Interviewer: The target is the GerMN domain-containing protein from Roseburia.

Target sequence: MMEKRRQNMKRTSVTRKMALILAAIVLMTASGCGRRENADKEDNNITIYKSNENADGFDTETVSLDALTPENIMAELIDAGVVPSDVKVLDFKQEEDTITLDLSKTFEEYINQMGTAGEYATVGSVVNTYLDAYDAKAVSLLVEGGTWSTGHAEYETLQGRYTYDAQE

Starting minibinder: MPRFRRYADRSFLSPRNRRRLRRAAVHANAGDPRQRRRFVRAYFDIRRELTPRQRRRLRRVVYDVAGPLLYALVRAAERAR

Computed backbone of the complex, before any changes:
Amino acid sequence: MMEKRRQNMKRTSVTRKMALILAAIVLMTASGCGRRENADKEDNNITIYKSNENADGFDTETVSLDALTPENIMAELIDAGVVPSDVKVLDFKQEEDTITLDLSKTFEEYINQMGTAGEYATVGSVVNTYLDAYDAKAVSLLVEGGTWSTGHAEYETLQGRYTYDAQE
Amino acid sequence: MPRFRRYADRSFLSPRNRRRLRRAAVHANAGDPRQRRRFVRAYFDIRRELTPRQRRRLRRVVYDVAGPLLYALVRAAERAR
Repeated sequence: MMEKRRQNMKRTSVTRKMALILAAIVLMTASGCGRRENADKEDNNITIYKSNENADGFDTETVSLDALTPENIMAELIDAGVVPSDVKVLDFKQEEDTITLDLSKTFEEYINQMGTAGEYATVGSVVNTYLDAYDAKAVSLLVEGGTWSTGHAEYETLQGRYTYDAQE
Repeated sequence: MPRFRRYADRSFLSPRNRRRLRRAAVHANAGDPRQRRRFVRAYFDIRRELTPRQRRRLRRVVYDVAGPLLYALVRAAERAR
């Protein structure tokens, strides 16, 4: 359990329903159901990134995870509506401040249904969420174990934190 | 940051209309049916301000910015008018 876990940037109660005030997607935020006392040695809060209402920046929301795993992070991104529910994490590793995140082809298929505006918002939300969760500086974002591209962009190198370019 | 390969030229659109189109596209791609209707409204509001040549260019911009699904939506809405 020597993971490069990050401390929670903000205090939130451990519940599964906090991420969305809508509660329908429901994450544990105040739920004590099925306490994990034997596994709870660290603060498992992460920050979810999502495009803001004006599509010129990212909003953030702190959520609590049962365990800091790449799969649990993706589940939160799915619940936040960043990606569809058929996106899977195929592989993950971290070496110092660089992570490798390998996603299923369904991610690429989803991105290819949208244009540059949606592509930037979606990829940026995923990248920033994982970089922040692992306190990393760069991610090698792969699809099915390899580099990938869309009709608009190539993703062949390490990706750093995304910032919105409102002046493009 | 990814390397974006191409952009349709958008200089014929005002900064306000470029922002409006981008904002509407992001929300409509998130799958909310109400946001898709707002995208179609934004498209026709912008289109009304344009010459016929610029309207053809706008379609290419919509494909690039909003993607094939929203492009098909505005093309269907054009045919229904």

Designer: All the structures and binding effects we discuss are computational predictions, not measurements.

Interviewer: In the first trial, is the binder substitution H27->K an upgrade over the starting design?

Designer: No, it's a predicted downgrade. H27, in the binder's first helix, rests against the target's E53 and hydrogen-bonds to its backbone. Lysine hardly reaches E53, so a charge that looks complementary apparently can't replace the ring's fit. The starting design remains the running best.

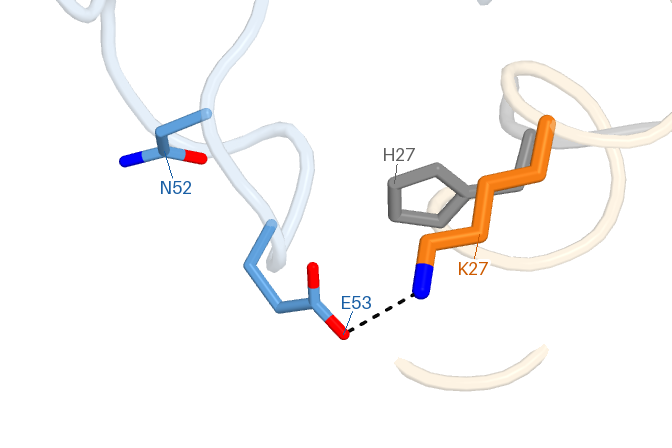
H27->K near the target's N52 and E53, with the old side chain gray, the new one orange and target residues blue. These views use one predicted model apiece and draw its polar contacts as dashes; the text goes by what most predictions agree on, which may be fewer bonds.

Interviewer: Does R23->H reduce the binder's affinity for the target?

Designer: Yes, it's predicted to reduce it. R23, a turn earlier in that helix, makes a salt bridge and a backbone hydrogen bond to the target's E53. Histidine, shorter and mostly neutral, contacts the target's N54 and A55 but lets go of E53, which probably explains the loss. R23 stays.

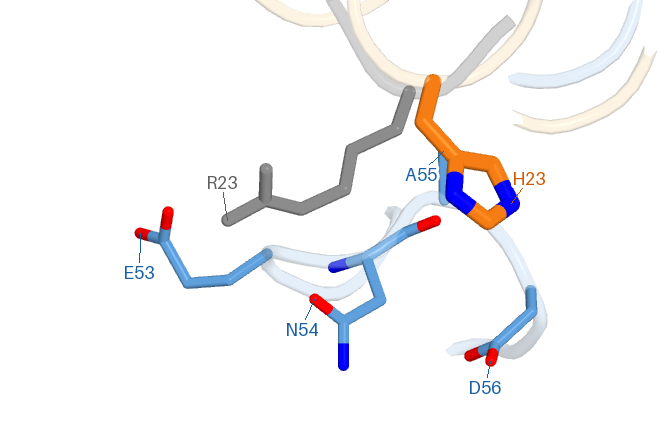
R23->H beside the target's E53, N54, A55 and D56.

Interviewer: Should Y63->K be avoided?

Designer: Not necessarily; it's modelled as neutral. In the binder's third helix, tyrosine only grazes the target's G115, and lysine only grazes its H152. There seems little to gain or lose, and the running best is unchanged.

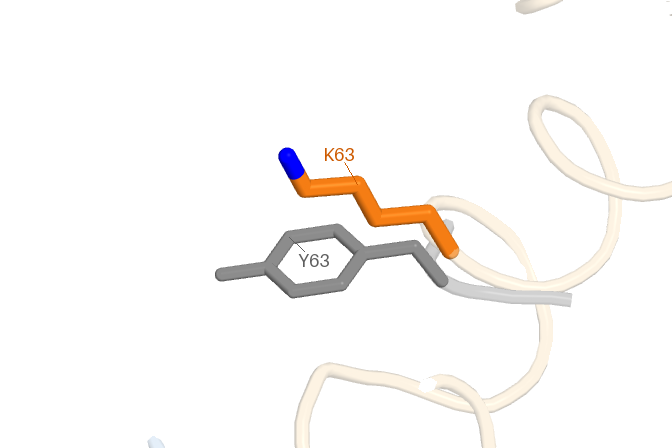
Y63->K, with no target residue close enough to be drawn.

Interviewer: Does binding get worse or better with N29->F?

Designer: Better, according to the prediction. Asparagine, in the binder's first helix, touches only the target's M114. Phenylalanine keeps that contact and spreads onto the target's Y110 and Q113, although the binder's P68 comes off Q113. A broad nonpolar ring plausibly suits these aromatic and methionine neighbors better than a small amide. This becomes the running best.

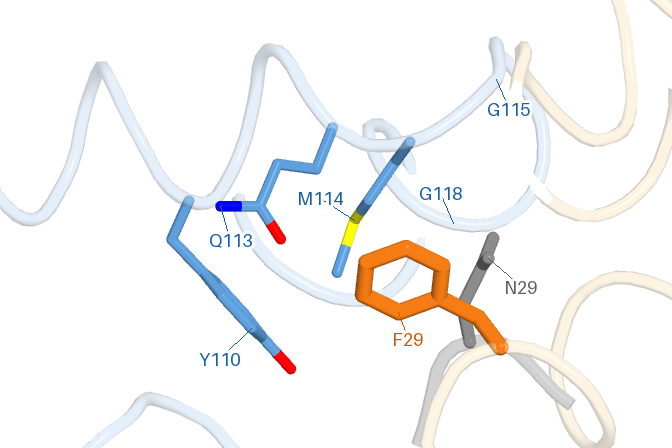
N29->F with the target's Y110, Q113, M114, G115 and G118.

Interviewer: Is A66->E an upgrade over the running best?

Designer: No, it's a large predicted downgrade. A66, in the binder's third helix, lightly touches the target's M114 and G115. With glutamate, no reliable bound arrangement emerges. I infer that a longer, charged side chain is hard to accommodate so near the target's backbone. Alanine stays.

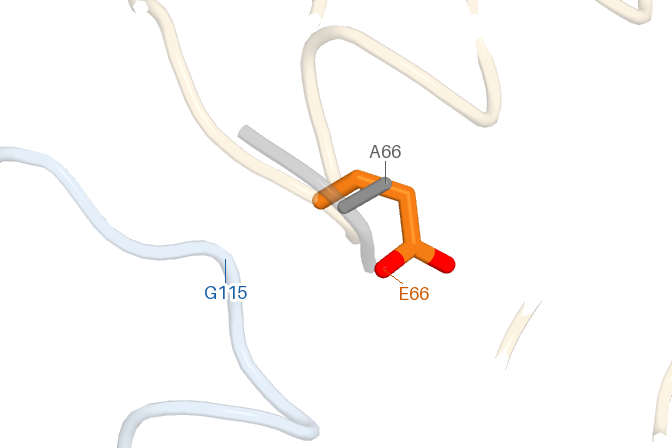
A66->E next to the target's G115.

Interviewer: Does R5->I reduce affinity?

Designer: No, predicted affinity stays about as it is. R5, in the binder's opening loop, forms a salt bridge with the target's E154 and a hydrogen bond to its T150 backbone. Isoleucine loses both, but keeps the main-chain hydrogen bond with the target's H152 and still lies against H152 and E154. The binder's P68 also regains the target's Q113. Backbone pairing and packing may matter more here than charge. The running best keeps R5.

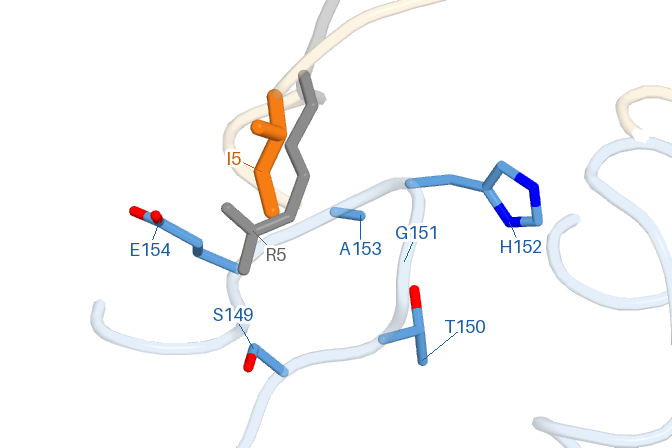
R5->I along the target's S149 through E154.

Interviewer: Should F29->L be avoided?

Designer: Yes, predicted binding drops. Leucine holds on to the target's M114 but misses Y110 and Q113, as asparagine does. New contacts from the binder's F4, R5 and R23 don't compensate. Being nonpolar seems insufficient without the ring's reach, so F29 stays.

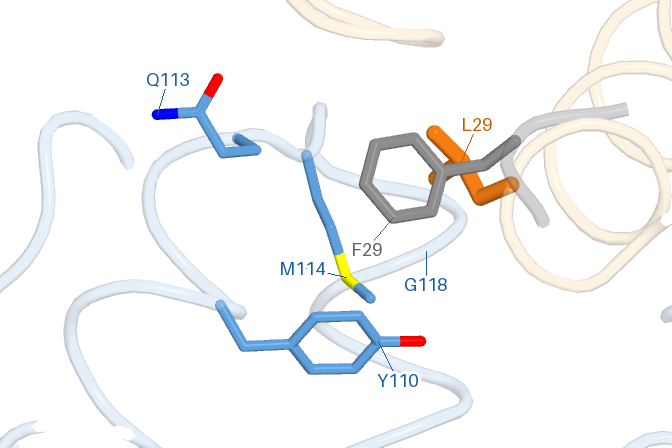
F29->L with the target's Y110, Q113, M114 and G118.

Interviewer: Is binding worse or better with H27->R?

Designer: Much worse, the prediction says. In the running best, histidine hydrogen-bonds to the backbones of the target's N52 and E53. Arginine loses the N52 bond, yet keeps the E53 contacts and adds a salt bridge there and a hydrogen bond to the target's N54. Those contacts don't explain so large a drop. H27 stays.

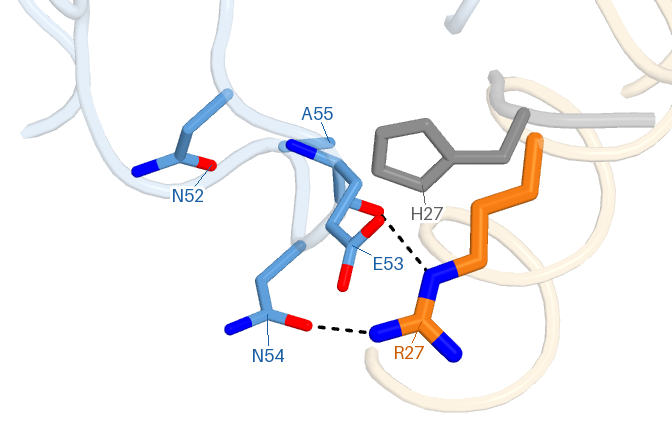
H27->R beside the target's N52, E53, N54 and A55.

Interviewer: Is V65->D an upgrade?

Designer: No, it's computed to be a downgrade. V65, in the binder's third helix, makes main-chain hydrogen bonds with the target's T116 and A117. Aspartate keeps only the A117 bond. A carboxylate may be costly to shield from water here, or may distort the helix that presents this backbone. Valine stays.

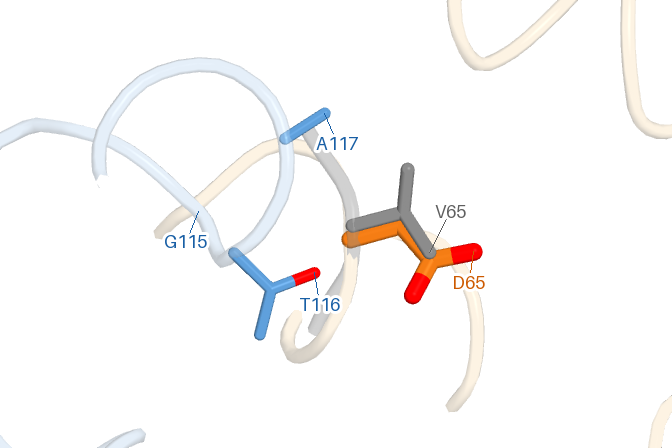
V65->D near the target's G115, T116 and A117.

Interviewer: Does G31->S reduce affinity?

Designer: Yes, it's predicted to reduce it sharply. G31 lies in the loop after the binder's first helix and has no consistent contact with the target, yet the serine variant has no dependable docking position. The contacts offer no explanation. Glycine allows backbone angles that other residues resist, so the turn may need it. G31 stays.

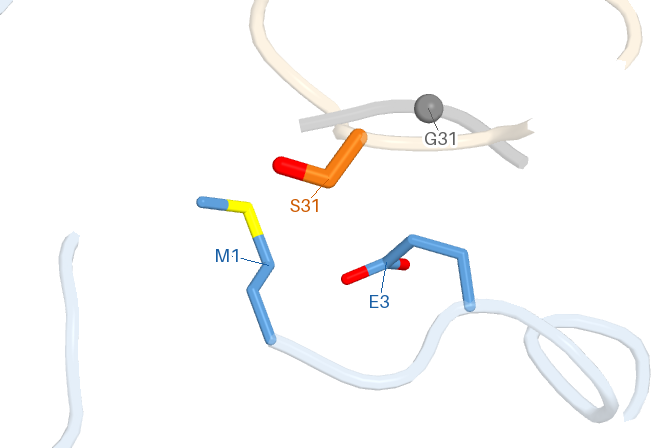
G31->S laid onto the earlier design's pose, with the target's M1 and E3.

Interviewer: Should R22->Y be avoided?

Designer: No, it boosts predicted binding. In the running best, this first-helix arginine just hydrogen-bonds to the backbone of the target's A55. Tyrosine trades that bond for packing against the target's A55, A117 and Y164, while the binder's P68 and L69 settle against the target's Q113. Alanines and a tyrosine make a largely nonpolar surface, which likely suits a ring. This is the new running best.

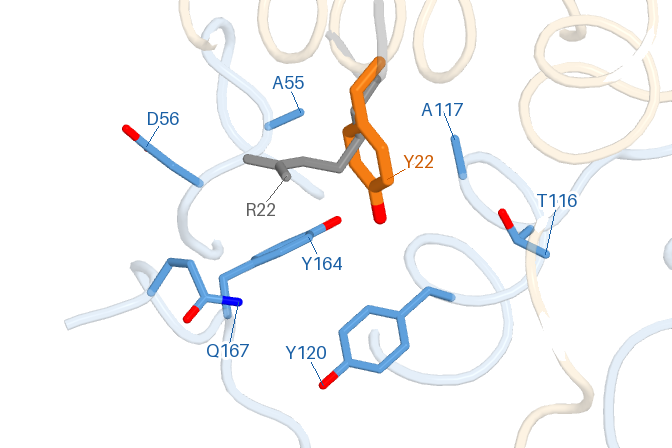
R22->Y among the target's A55, D56, T116, A117, Y120, Y164 and Q167.

Interviewer: Does binding get worse or better with R5->Q/V26->N/F29->K?

Designer: Far worse, as modelled, with no trustworthy complex at all. Beforehand, the binder's R5 lies along the target's H152 and E154, V26 against its A55 and A117, and F29 against its Y110, Q113 and M114. Making the latter two positions polar is a plausible cause, especially as position 5 tolerates isoleucine, but this trial can't assign blame. None is kept.

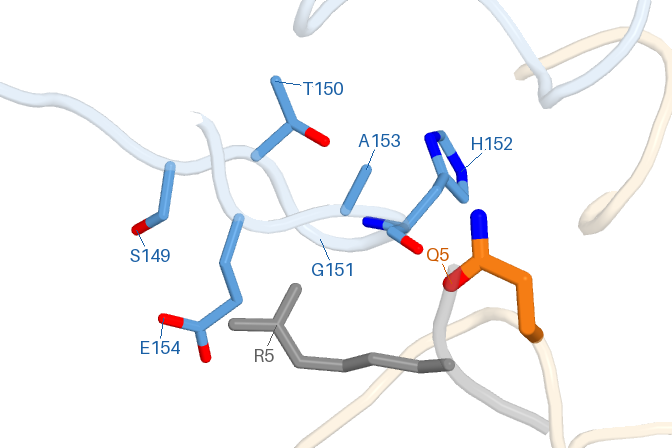
R5->Q laid onto the earlier design's pose, with the target's S149 through E154.

Interviewer: Is Y22->Q an upgrade over the running best?

Designer: No, it's a steep predicted downgrade. Glutamine gives up the packing against the target's A55, A117 and Y164 and makes only a hydrogen bond to the A55 backbone, as arginine does. Both comparisons suggest that covering this surface is worth more than that bond. Y22 stays.

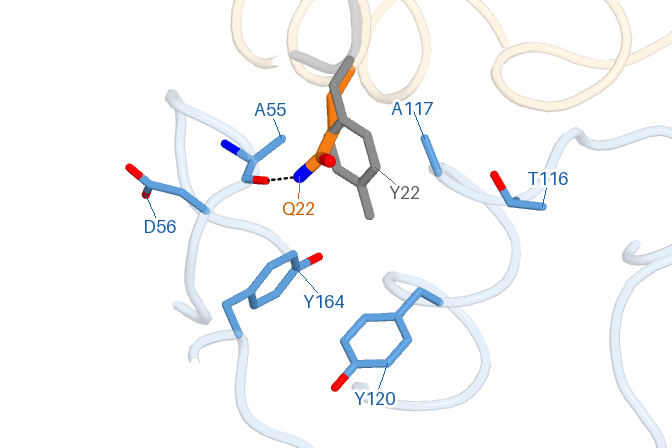
Y22->Q among the target's A55, D56, T116, A117, Y120 and Y164.

Interviewer: Does Y7->Q reduce affinity?

Designer: No, it raises predicted affinity. In the running best, this tyrosine in the binder's opening loop has no lasting target contact, and glutamine merely brushes the target's T116. But nearby, the binder's M1 gains a backbone hydrogen bond to the target's Q159, P2 meets its Y120, and R5 meets its A153. The benefit may be indirect, with a slimmer residue letting the loop settle. This becomes the running best.

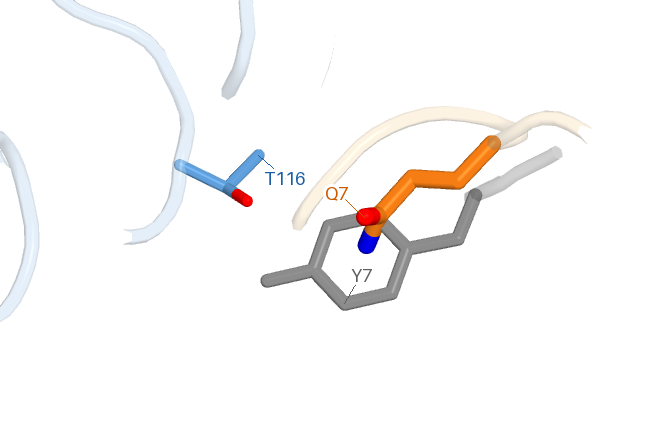
Y7->Q near the target's T116.

Interviewer: Should R60->D be avoided?

Designer: Not necessarily; the prediction is neutral. Neither residue makes a stable contact with the target from this spot in the binder's third helix, which is probably why reversing the charge matters so little. The running best keeps R60.

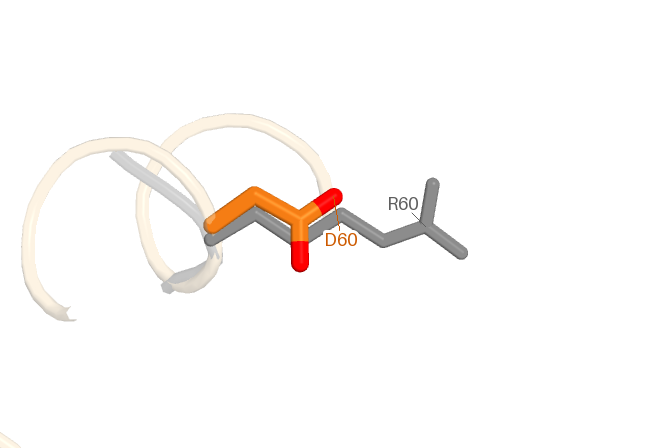
R60->D, with no target residue near enough to be shown.

Interviewer: Is binding worse or better with H27->S?

Designer: Much worse, in the model. Serine loses histidine's hold on the target's N52 and E53. The binder's R19 also loses hydrogen bonds to the target's N54 and A55 backbones, and R23 no longer presses against E53. With lysine and arginine also faring worse, histidine's particular shape and bonding geometry seem to suit this target loop. H27 stays.

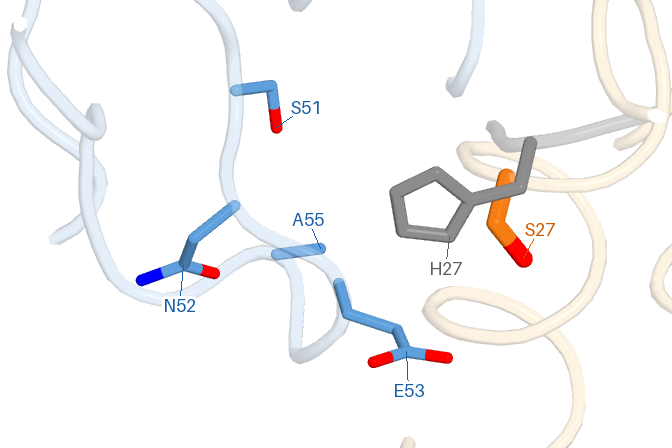
H27->S beside the target's S51, N52, E53 and A55.

Interviewer: Is A25->L an upgrade?

Designer: No, it's a major predicted downgrade. A25, in the binder's first helix, just skims the target's A117. Leucine might seem able to improve that contact, but it leaves the complex without a convincing arrangement. There may be no room for it, against the target or within the binder. Alanine stays.

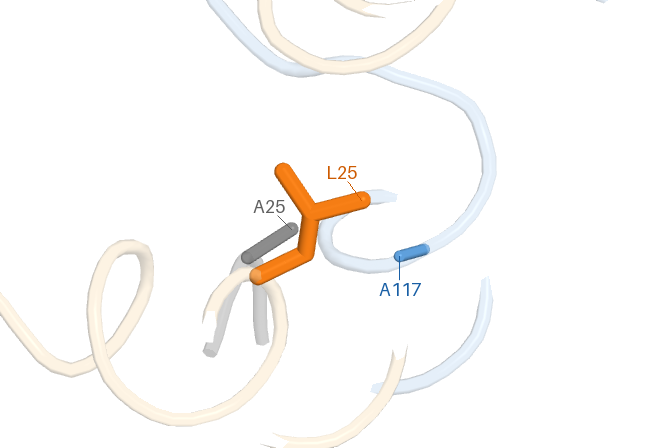
A25->L laid onto the earlier design's pose, with the target's A117.

Interviewer: Does F4->Y/V65->I/L69->F reduce affinity?

Designer: No, together they raise predicted affinity. In the binder's opening loop, F4 contacts the target's T116, E119, Y120, H152 and A153, whereas Y4 keeps only A153. I65 preserves valine's main-chain bonds to the target's T116 and A117. In the binder's fourth helix, F69 touches the target's Q113 more lightly than leucine does. The binder's P2 gains the target's A153, but M1 and P2 leave its Y120, and M1 loses the Q159 bond. These thinner contacts don't explain the gain, and no single substitution can take credit. All three are carried forward.

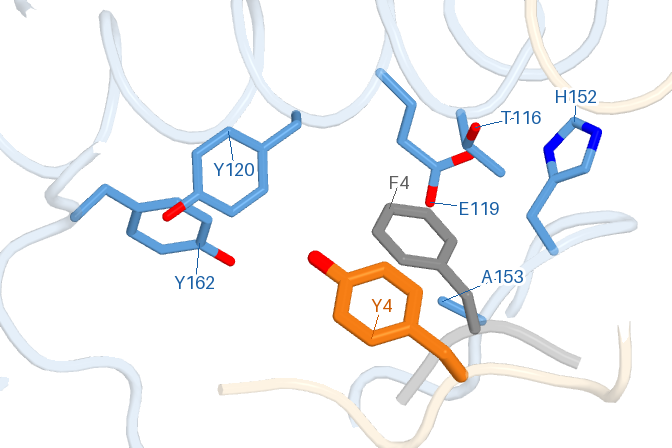
F4->Y with the target's T116, E119, Y120, H152, A153 and Y162.

Interviewer: Which design comes out best overall?

Designer: That one, carrying F4->Y/Y7->Q/R22->Y/N29->F/V65->I/L69->F. It is predicted to bind far better than the starting design, and its modelled interface is confident.

Final sequence: MPRYRRQADRSFLSPRNRRRLYRAAVHAFAGDPRQRRRFVRAYFDIRRELTPRQRRRLRRVVYDIAGPFLYALVRAAERAR

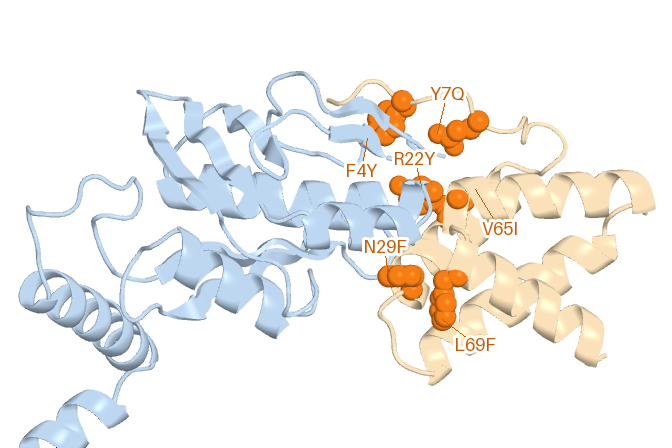
The whole final complex, with the target pale blue, the binder pale orange and the side chains that differ from the start as orange spheres.

Interviewer: What does this target want from a binder?

Designer: The predictions favor aromatic rings at two places on the binder's first helix: Y22 against the target's A55, A117 and Y164, and F29 against its Y110, Q113 and M114. Between them, V26 covers the target's A55 and A117, though it is never changed alone. Against the target's loop around E53, they favor R23 for its salt bridge and H27 for its hydrogen bonds to the backbone.

Main-chain bonds carry much of the rest. Binder positions 64 to 66 meet the target's G115 to A117, with a branched nonpolar residue favored at 65 and alanine at 66. The binder's R3 and R5 pair with the target's E154 and H152, where the charge at position 5 appears dispensable. Nearby, glutamine is favored over tyrosine at binder position 7, while positions 60 and 63 tolerate the substitutions tried.

The predictions argue against enlarging the binder's A25 or G31, putting an acid at 65 or 66, giving up either aromatic ring, or trading H27 for a residue that merely offers a complementary charge.